Engineer: The target is a phosphoesterase from Bacillota, possibly just one domain of it: MKIGVISDTHGYIDGCLEKLKQIDNLNIIIHLGDYVKDAIKIENELGKKVIYVKGNCDFSENNVEEDKLIEIEGKKIFITHGHLYNVKSDMNRVFYRGKELDADMILFGHSHASMKIESENILILNPGSPTIPRGGSKKSIGIIEIVNGEIKSEIINID

The starting binder is a nanobody, numbered sequentially along its chain: QVQLQESGGGLVQAGGSLRLSCAASRSKFSKIFFNWYRQPPGMQRELVATIFPGDFTYYADSVKGRFTISRDRARNTVYLQMNSLKPEDTGVYYCNAFTYDLDTGTSSSYWGQGTQVTVSS

Folding the sequences together gives this model.
């Protein structure tokens, strides 16, 4: 199972679309918000399922959840934009929310700064922004693979 | 309750090293989430490094490869080893402990008083 993870596209999807088309065997895409409309455009352009949550700039998307717990290949994935957990300041609250939900993965955005923590018990990943990176990060997306119960992840730079 | 005391700050030349210490008063030390933050002059406080329960770590991009967070369970102390220091690393460094009770959903955040780090060019 191969999962694309994107966030904070802010109305400009051409770069991430080009990169996503180059990924062999991409099964599903997760969009972490800002903007939900971008997630819908990506779904239409690629013909692949996009799971999405709303971000802090998606205030008009009243029918879209702020947080989701999803299950793929027996792994519990907590997804959130992260603005409700103060992720620009630290990971304290988003980490413990994931622990409350017994998540195997915590995916968040909002900071526009990519990060990845792989440990035996949890993956924590922010894909950054493919459009407007901050904090010294480059334009990026995330990739997650689940193979025989093992989780692998990568941050891919978009030049 | 967790009481935190930072030490090890000072004046250092660019390219130099410092080790900050954060002594904690709590006996269940290894289960606590610890952060180091810094506040540069005239700027907002920012996260520098994290040590999670289970001892995996996170670093801000600006310090990755130069700073190392660790803990010593025998001394109930968290360290920040800062190498290859730059003038932009100047600021007040704060140790922070965050606790969370999964049964009650109660969280608490504890702060030290801070220690000044000044890096001269």
């Amino acid at each position: 199972m191969k999962i694309g993870v994107i966030s904070d596209t802010h109305g400009y999807i051409d770069g991430c679309l080009e990169k996503l088309k180059q990924i062999d065997n991409l099964n599903i895409i997760i969009h972490l918000g800002d903007y939900v409309k971008d997630a819908i455009k990506i779904e239409n352009e690629l013909g692949k399922k996009v799971i999405y949550v709303k971000g802090n700039c998606d205030f008009s998307e009243n029918n879209v959840e702020e947080d989701k717990l999803i299950e793929i290949e027996g792994k519990k994935i907590f997804i959130t934009h992260g603005h409700l957990y103060n992720v620009k300041s630290d990971m304290n609250r988003v980490f413990y929310r994931g622990k409350e939900l017994d998540a195997d993965m915590i995916l968040f955005g909002h900071s526009h700064a990519s990060m990845k923590i792989e440990s035996e018990n949890i993956l924590i990943l922010n894909p950054g922004s493919p459009t407007i990176p901050r904090g010294g990060s480059k334009k990026s997306i995330g990739i997650i693979e689940i193979v025989n119960g093992e989780i692998k992840s990568e941050i891919i730079n978009i030049d | 309750q967790v009481q935190l005391q930072e030490s090890g700050g000072g004046l250092v030349q660019a390219g130099g090293s410092l080790r900050l210490s954060c002594a904690a008063s709590r006996s269940k030390f290894s289960k606590i989430f610890f952060n180091w933050y810094r506040q540069p002059p005239g700027m907002q406080r920012e996260l520098v490094a994290t040590i999670f329960p289970g001892d995996f770590t996170y670093y801000a991009d600006s310090v990755k490869g130069r700073f190392t967070i660790s803990r010593d369970r025998a001394r109930n102390t968290v360290y920040l080893q800062m190498n290859s220091l730059k003038p932009e690393d100047t600021g007040v460094y704060y140790c922070n402990a965050f606790t969370y009770d999964l049964d009650t959903g109660t969280s608490s955040s504890y702060w030290g008083q801070g220690t000044q780090v000044t890096v001269s060019s």

Where does it sit?

Analyst: Across the target's helical residues M91, N92, F95, Y96 and E100, its strand residues M115, I117, S119, I122 and I124, and D90 in a loop. The binder's CDR2 covers the strands, CDR1 and CDR3 face the helical part, and framework residues meet D90. Every structure and outcome here comes from prediction, and nothing is measured in a lab.

Engineer: What does F56R in CDR2 do?

Analyst: It is predicted to destabilize the complex. Binder F56 lies against target F95, I117, S119 and I122. Arginine keeps I117 and S119 and hydrogen-bonds to the target's E118 backbone, but loses F95 and I122. Binder F52 and P53 also gain contacts with S119, yet these apparently cannot replace a ring on a hydrophobic patch.

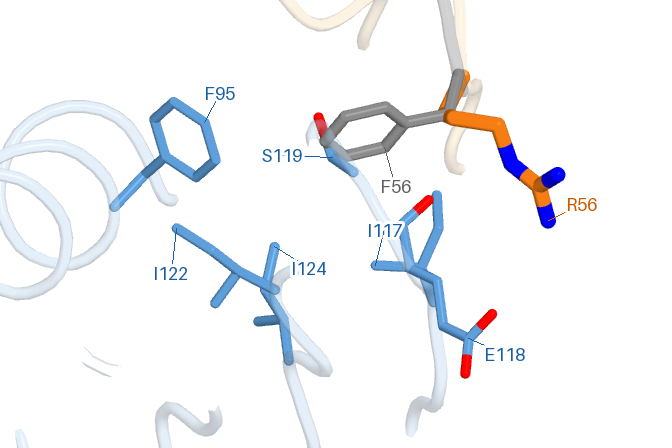
F56R near target F95, I117, S119 and I122, with the old side chain gray, the new one orange and target residues blue. Only one of the repeated predictions is pictured each time, with dashes for its possible hydrogen bonds; the discussion ignores those that don't recur across predictions.

Engineer: How about F33W/Y100H/L102Q?

Analyst: That design ranks far worse than the start, with no reliable pose. Originally, F33 in CDR1 contacts target N92, F95 and Y96. In CDR3, Y100 meets target Y96 and E100, and L102 meets target K99 and E100. Added bulk or lost packing could be responsible, but the mutations cannot be separated.

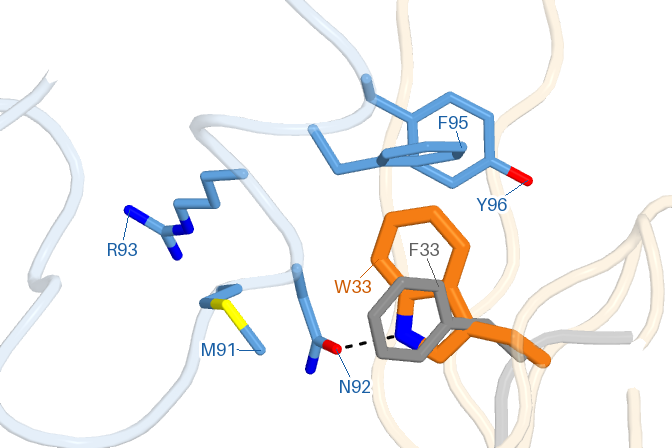
F33W with target M91, N92, F95 and Y96.

Engineer: And Y58I in CDR2?

Analyst: Computed binding goes down. The tyrosine spans target M91, M115 and I117, whereas isoleucine misses M91. Binder F33 picks up M91 and the P53 backbone bonds to target S119, but the ring's reach seems more valuable.

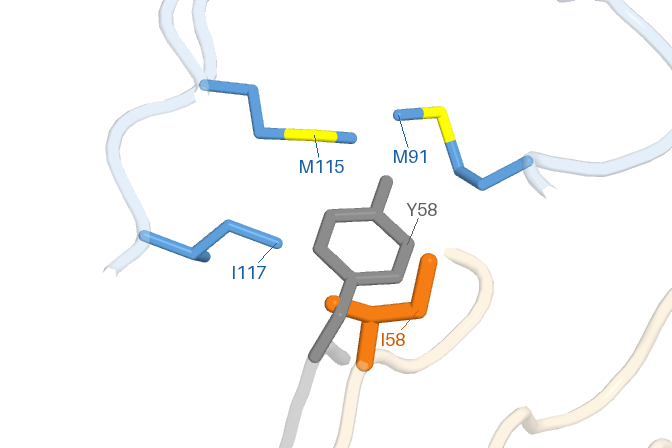
Y58I with target M91, M115 and I117.

Engineer: What happens with Y100F alone?

Analyst: It is expected to be a weaker binder. Phenylalanine still rests on target Y96, but without a hydroxyl it loses the hydrogen bond and packing with target E100. That suggests the tyrosine's polar tip matters.

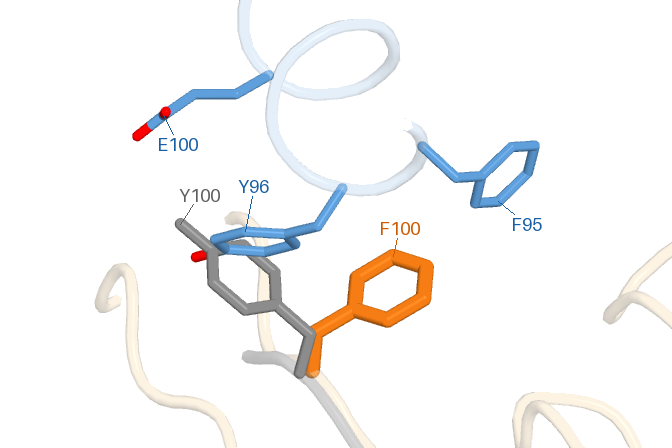
Y100F with target F95, Y96 and E100.

Engineer: What about Y58G/N96H/Y100T?

Analyst: Computed binding drops sharply, and the binder cannot be placed with confidence. The design removes the rings facing target M91 and Y96, and enlarges binder N96 in CDR3, which only grazes target N92. Losing those rings is a plausible cause, though no mutation is isolated.

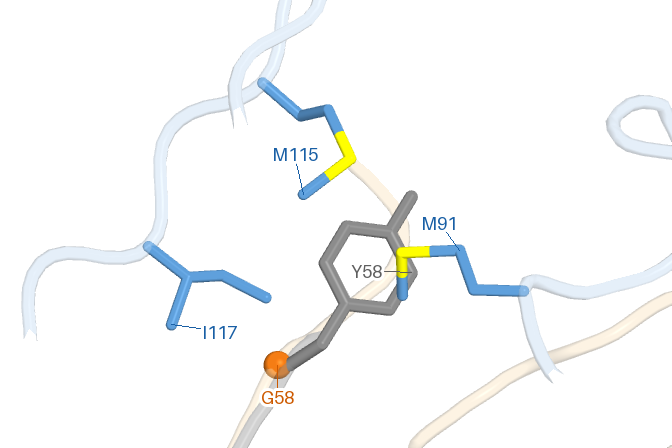
Y58G, laid onto the earlier design's pose, with target M91, M115 and I117.

Engineer: How does N35D in CDR1 fare?

Analyst: It is computed to be highly unfavorable. Binder N35 hydrogen-bonds to target N92, and with aspartate no dependable pose emerges. Aspartate is similar in size, but cannot donate a side-chain hydrogen bond and adds a negative charge, either of which could explain the result.

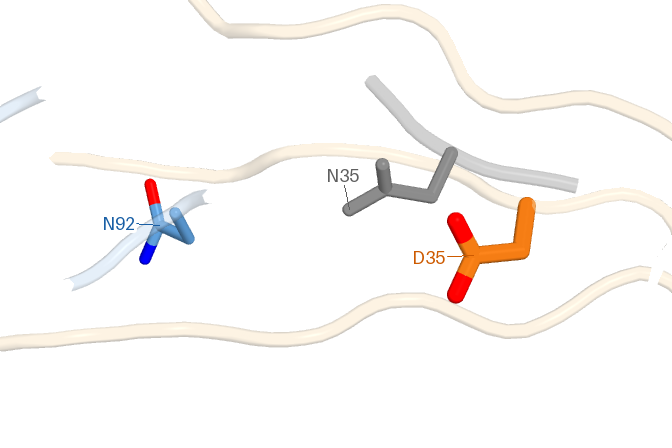
N35D with target N92.

Engineer: And F98Y in CDR3?

Analyst: This mutation is predicted to stabilize the complex, so the design becomes the current lead. Both rings contact target N92 and Y96. A hydroxyl may suit those partly polar neighbors, but no new hydrogen bond appears to account for the gain.

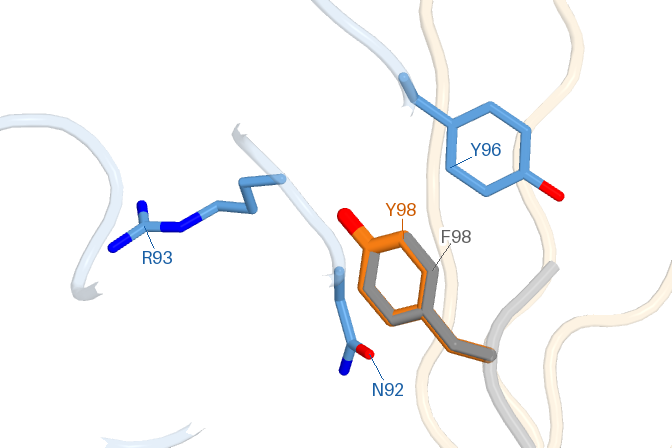
F98Y with target N92, R93 and Y96.

Engineer: What does adding T104G in CDR3 do?

Analyst: It ranks worse than the current lead. Neither residue touches the target consistently, but binder L102 loses its contact with target K99. Glycine may loosen the loop, an indirect effect at most.

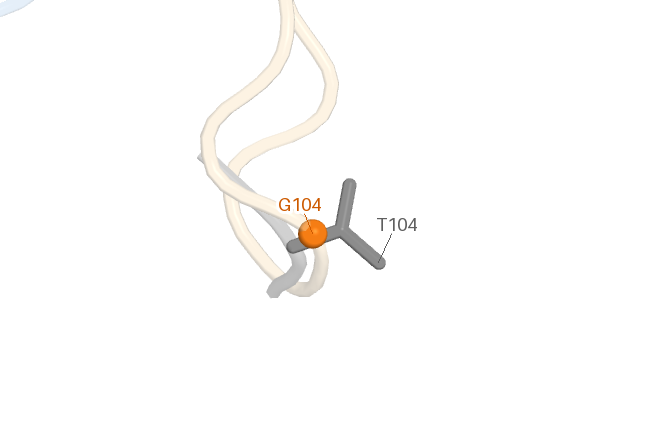
T104G, with no target residue close enough to draw.

Engineer: How about N35T/T57Y/Y98S?

Analyst: It is expected to be a much weaker binder, and its pose is uncertain. It replaces binder N35, which bonds to target N92, and removes the ring against target N92 and Y96. It also enlarges T57 in CDR2, which just brushes target I117. Disruption around N92 is plausible, but the blame cannot be assigned.

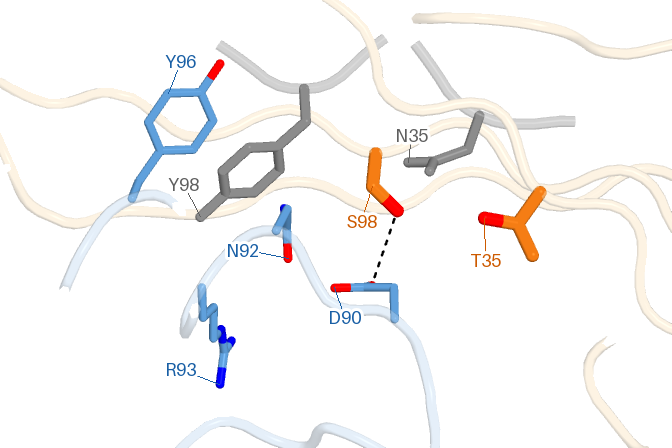
Y98S and N35T with target D90, N92, R93 and Y96.

Engineer: What comes of K31D/D103A/T104G?

Analyst: Computed binding goes up, and all three join F98Y in the current lead. Binder K31 in CDR1 only skims target Y96, and aspartate makes no lasting contact. Nor do CDR3 positions 103 and 104, before or after, so contacts don't explain the gain. Since T104G alone ranks worse, either the other mutations outweigh it or its effect depends on them.

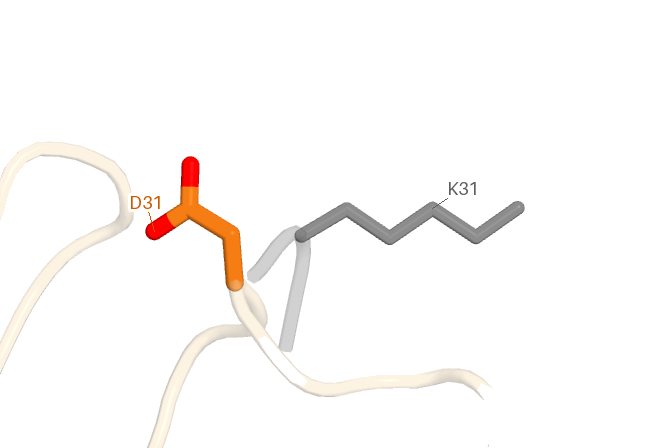
K31D, with no target residue close enough to draw.

Engineer: And F56H/Y98T/Y100W?

Analyst: The combination is predicted to destabilize the complex severely, leaving no trustworthy pose. It changes the ring on the target's F95 and I122 patch, along with both CDR3 tyrosines contacting target Y96. Histidine is more polar, threonine smaller and tryptophan bulkier than what each replaces, and any could contribute.

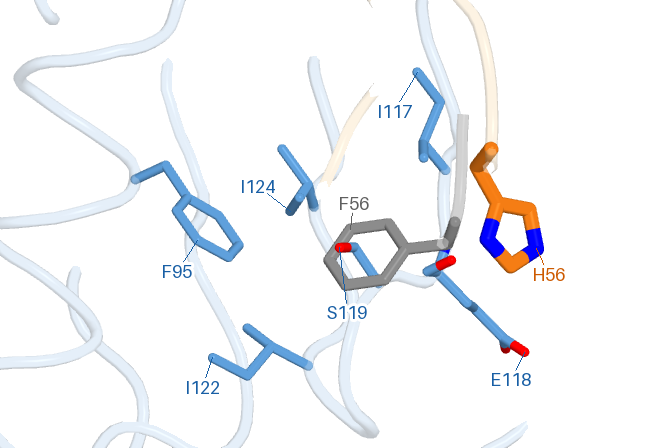
F56H with target F95, I117, S119 and I122.

Engineer: What does Y100V do?

Analyst: It ranks far worse than the current lead. Valine still touches target Y96, but both it and binder L102 lose contact with target E100. A new hydrogen bond from the binder's D31 backbone to target Y96 does not compensate. Together with Y100F, this suggests the position needs both tyrosine's reach and its hydroxyl.

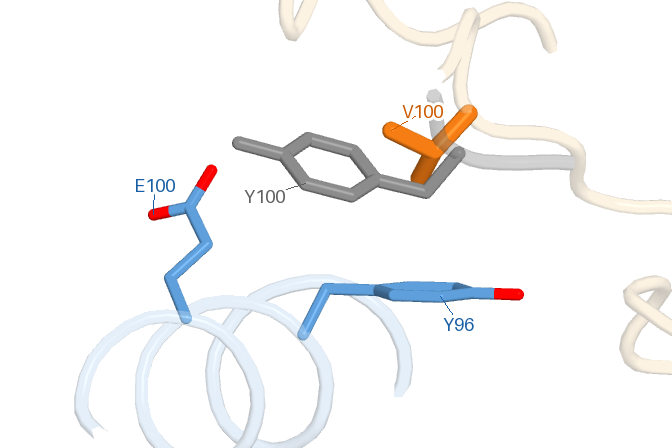
Y100V with target Y96 and E100.

Engineer: How does F33W/T57I/Y58H fare?

Analyst: It is computed to be very unfavorable, with no settled placement on the target. Tryptophan might crowd target N92, F95 and Y96, while histidine offers less hydrophobic surface to target M91, M115 and I117. Binder T57 has little contact to lose. Both designs containing F33W rank far worse, but neither isolates it.

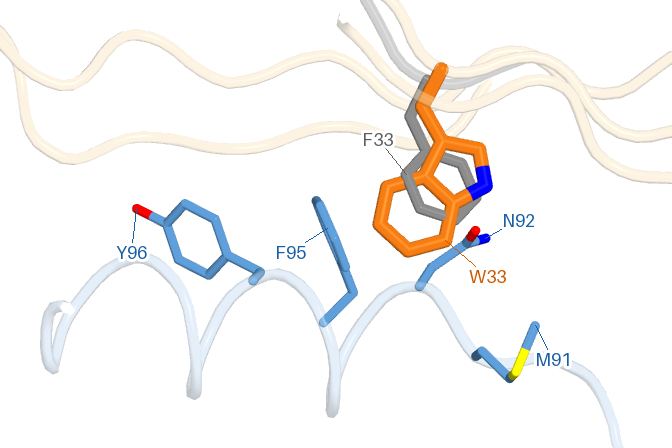
F33W with target M91, N92, F95 and Y96.

Engineer: What about F33M?

Analyst: It is expected to be a stronger binder and is carried into the current lead. Methionine contacts the same target residues as phenylalanine: N92, F95 and Y96. Its flexible chain may fit among them better than a rigid ring, though the contacts alone don't show that.

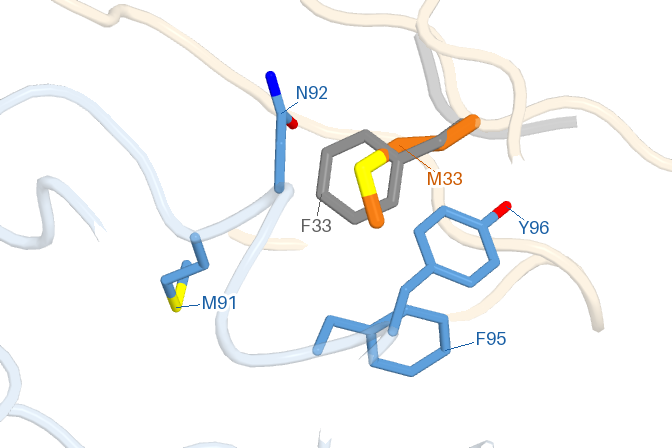
F33M with target M91, N92, F95 and Y96.

Engineer: And F56T?

Analyst: Computed binding goes down. Threonine touches target E118 and S119 and bonds to the E118 backbone, but gives up F95, I117 and I122. Binder F52 gains target S119, while binder Y58 loses target I117. As with arginine, a backbone hydrogen bond seems a poor trade for hydrophobic packing.

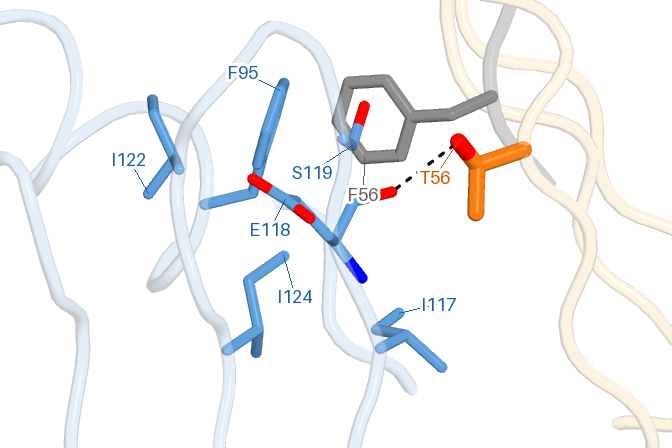
F56T with target F95, I117, E118, S119 and I122.

Engineer: What happens with F52Y in CDR2?

Analyst: It is predicted to destabilize the complex greatly. Binder F52 nestles among target M91, F95, I117 and I124, and tyrosine retains only F95 and I117. The hydroxyl probably finds neither room nor a polar partner there, displacing the ring.

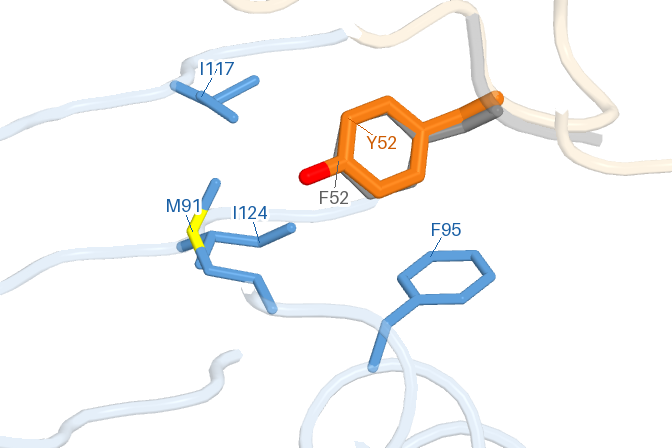
F52Y with target M91, F95, I117 and I124.

Engineer: Which design is best overall?

Analyst: The one carrying K31D/F33M/F98Y/D103A/T104G, which ranks far better than the start and has a confidently predicted interface. Its sequence is: QVQLQESGGGLVQAGGSLRLSCAASRSKFSDIMFNWYRQPPGMQRELVATIFPGDFTYYADSVKGRFTISRDRARNTVYLQMNSLKPEDTGVYYCNAYTYDLAGGTSSSYWGQGTQVTVSS

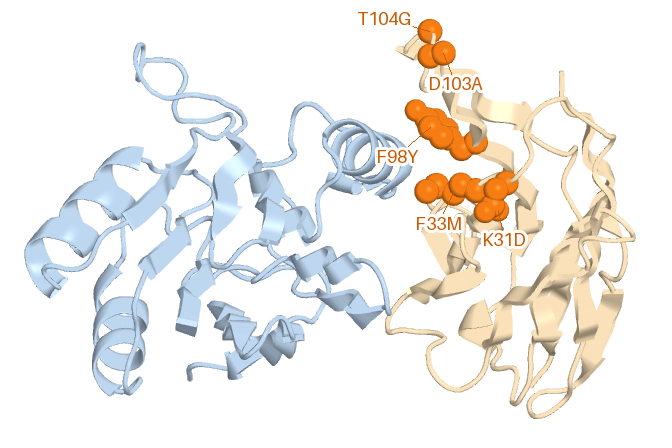
The final complex, with the target pale blue, the binder pale orange and side chains that differ from the start as orange spheres.

Engineer: So what does this target want from a binder?

Analyst: The predictions favor hydrophobic rings in CDR2: F52, F56 and Y58 together cover target M91, F95, M115, I117, I122 and I124. Against target N92, F95 and Y96, they prefer flexible methionine to phenylalanine at binder position 33, and beside N92 and Y96 they prefer tyrosine at binder position 98.

They also favor specific polar partners: neutral binder N35 for target N92, and binder Y100 for target E100, with L102 packed alongside. Framework Y37 and L47 meet target D90, although no design tests them. The mutations at binder positions 31, 103 and 104 are supported only as a set.

The predictions argue against a hydroxyl at binder position 52, polar replacements at 56, a shorter side chain at 58, a negative charge at 35 and losing the tyrosine at 100. Every design that changes several interface residues at once also ranks far worse.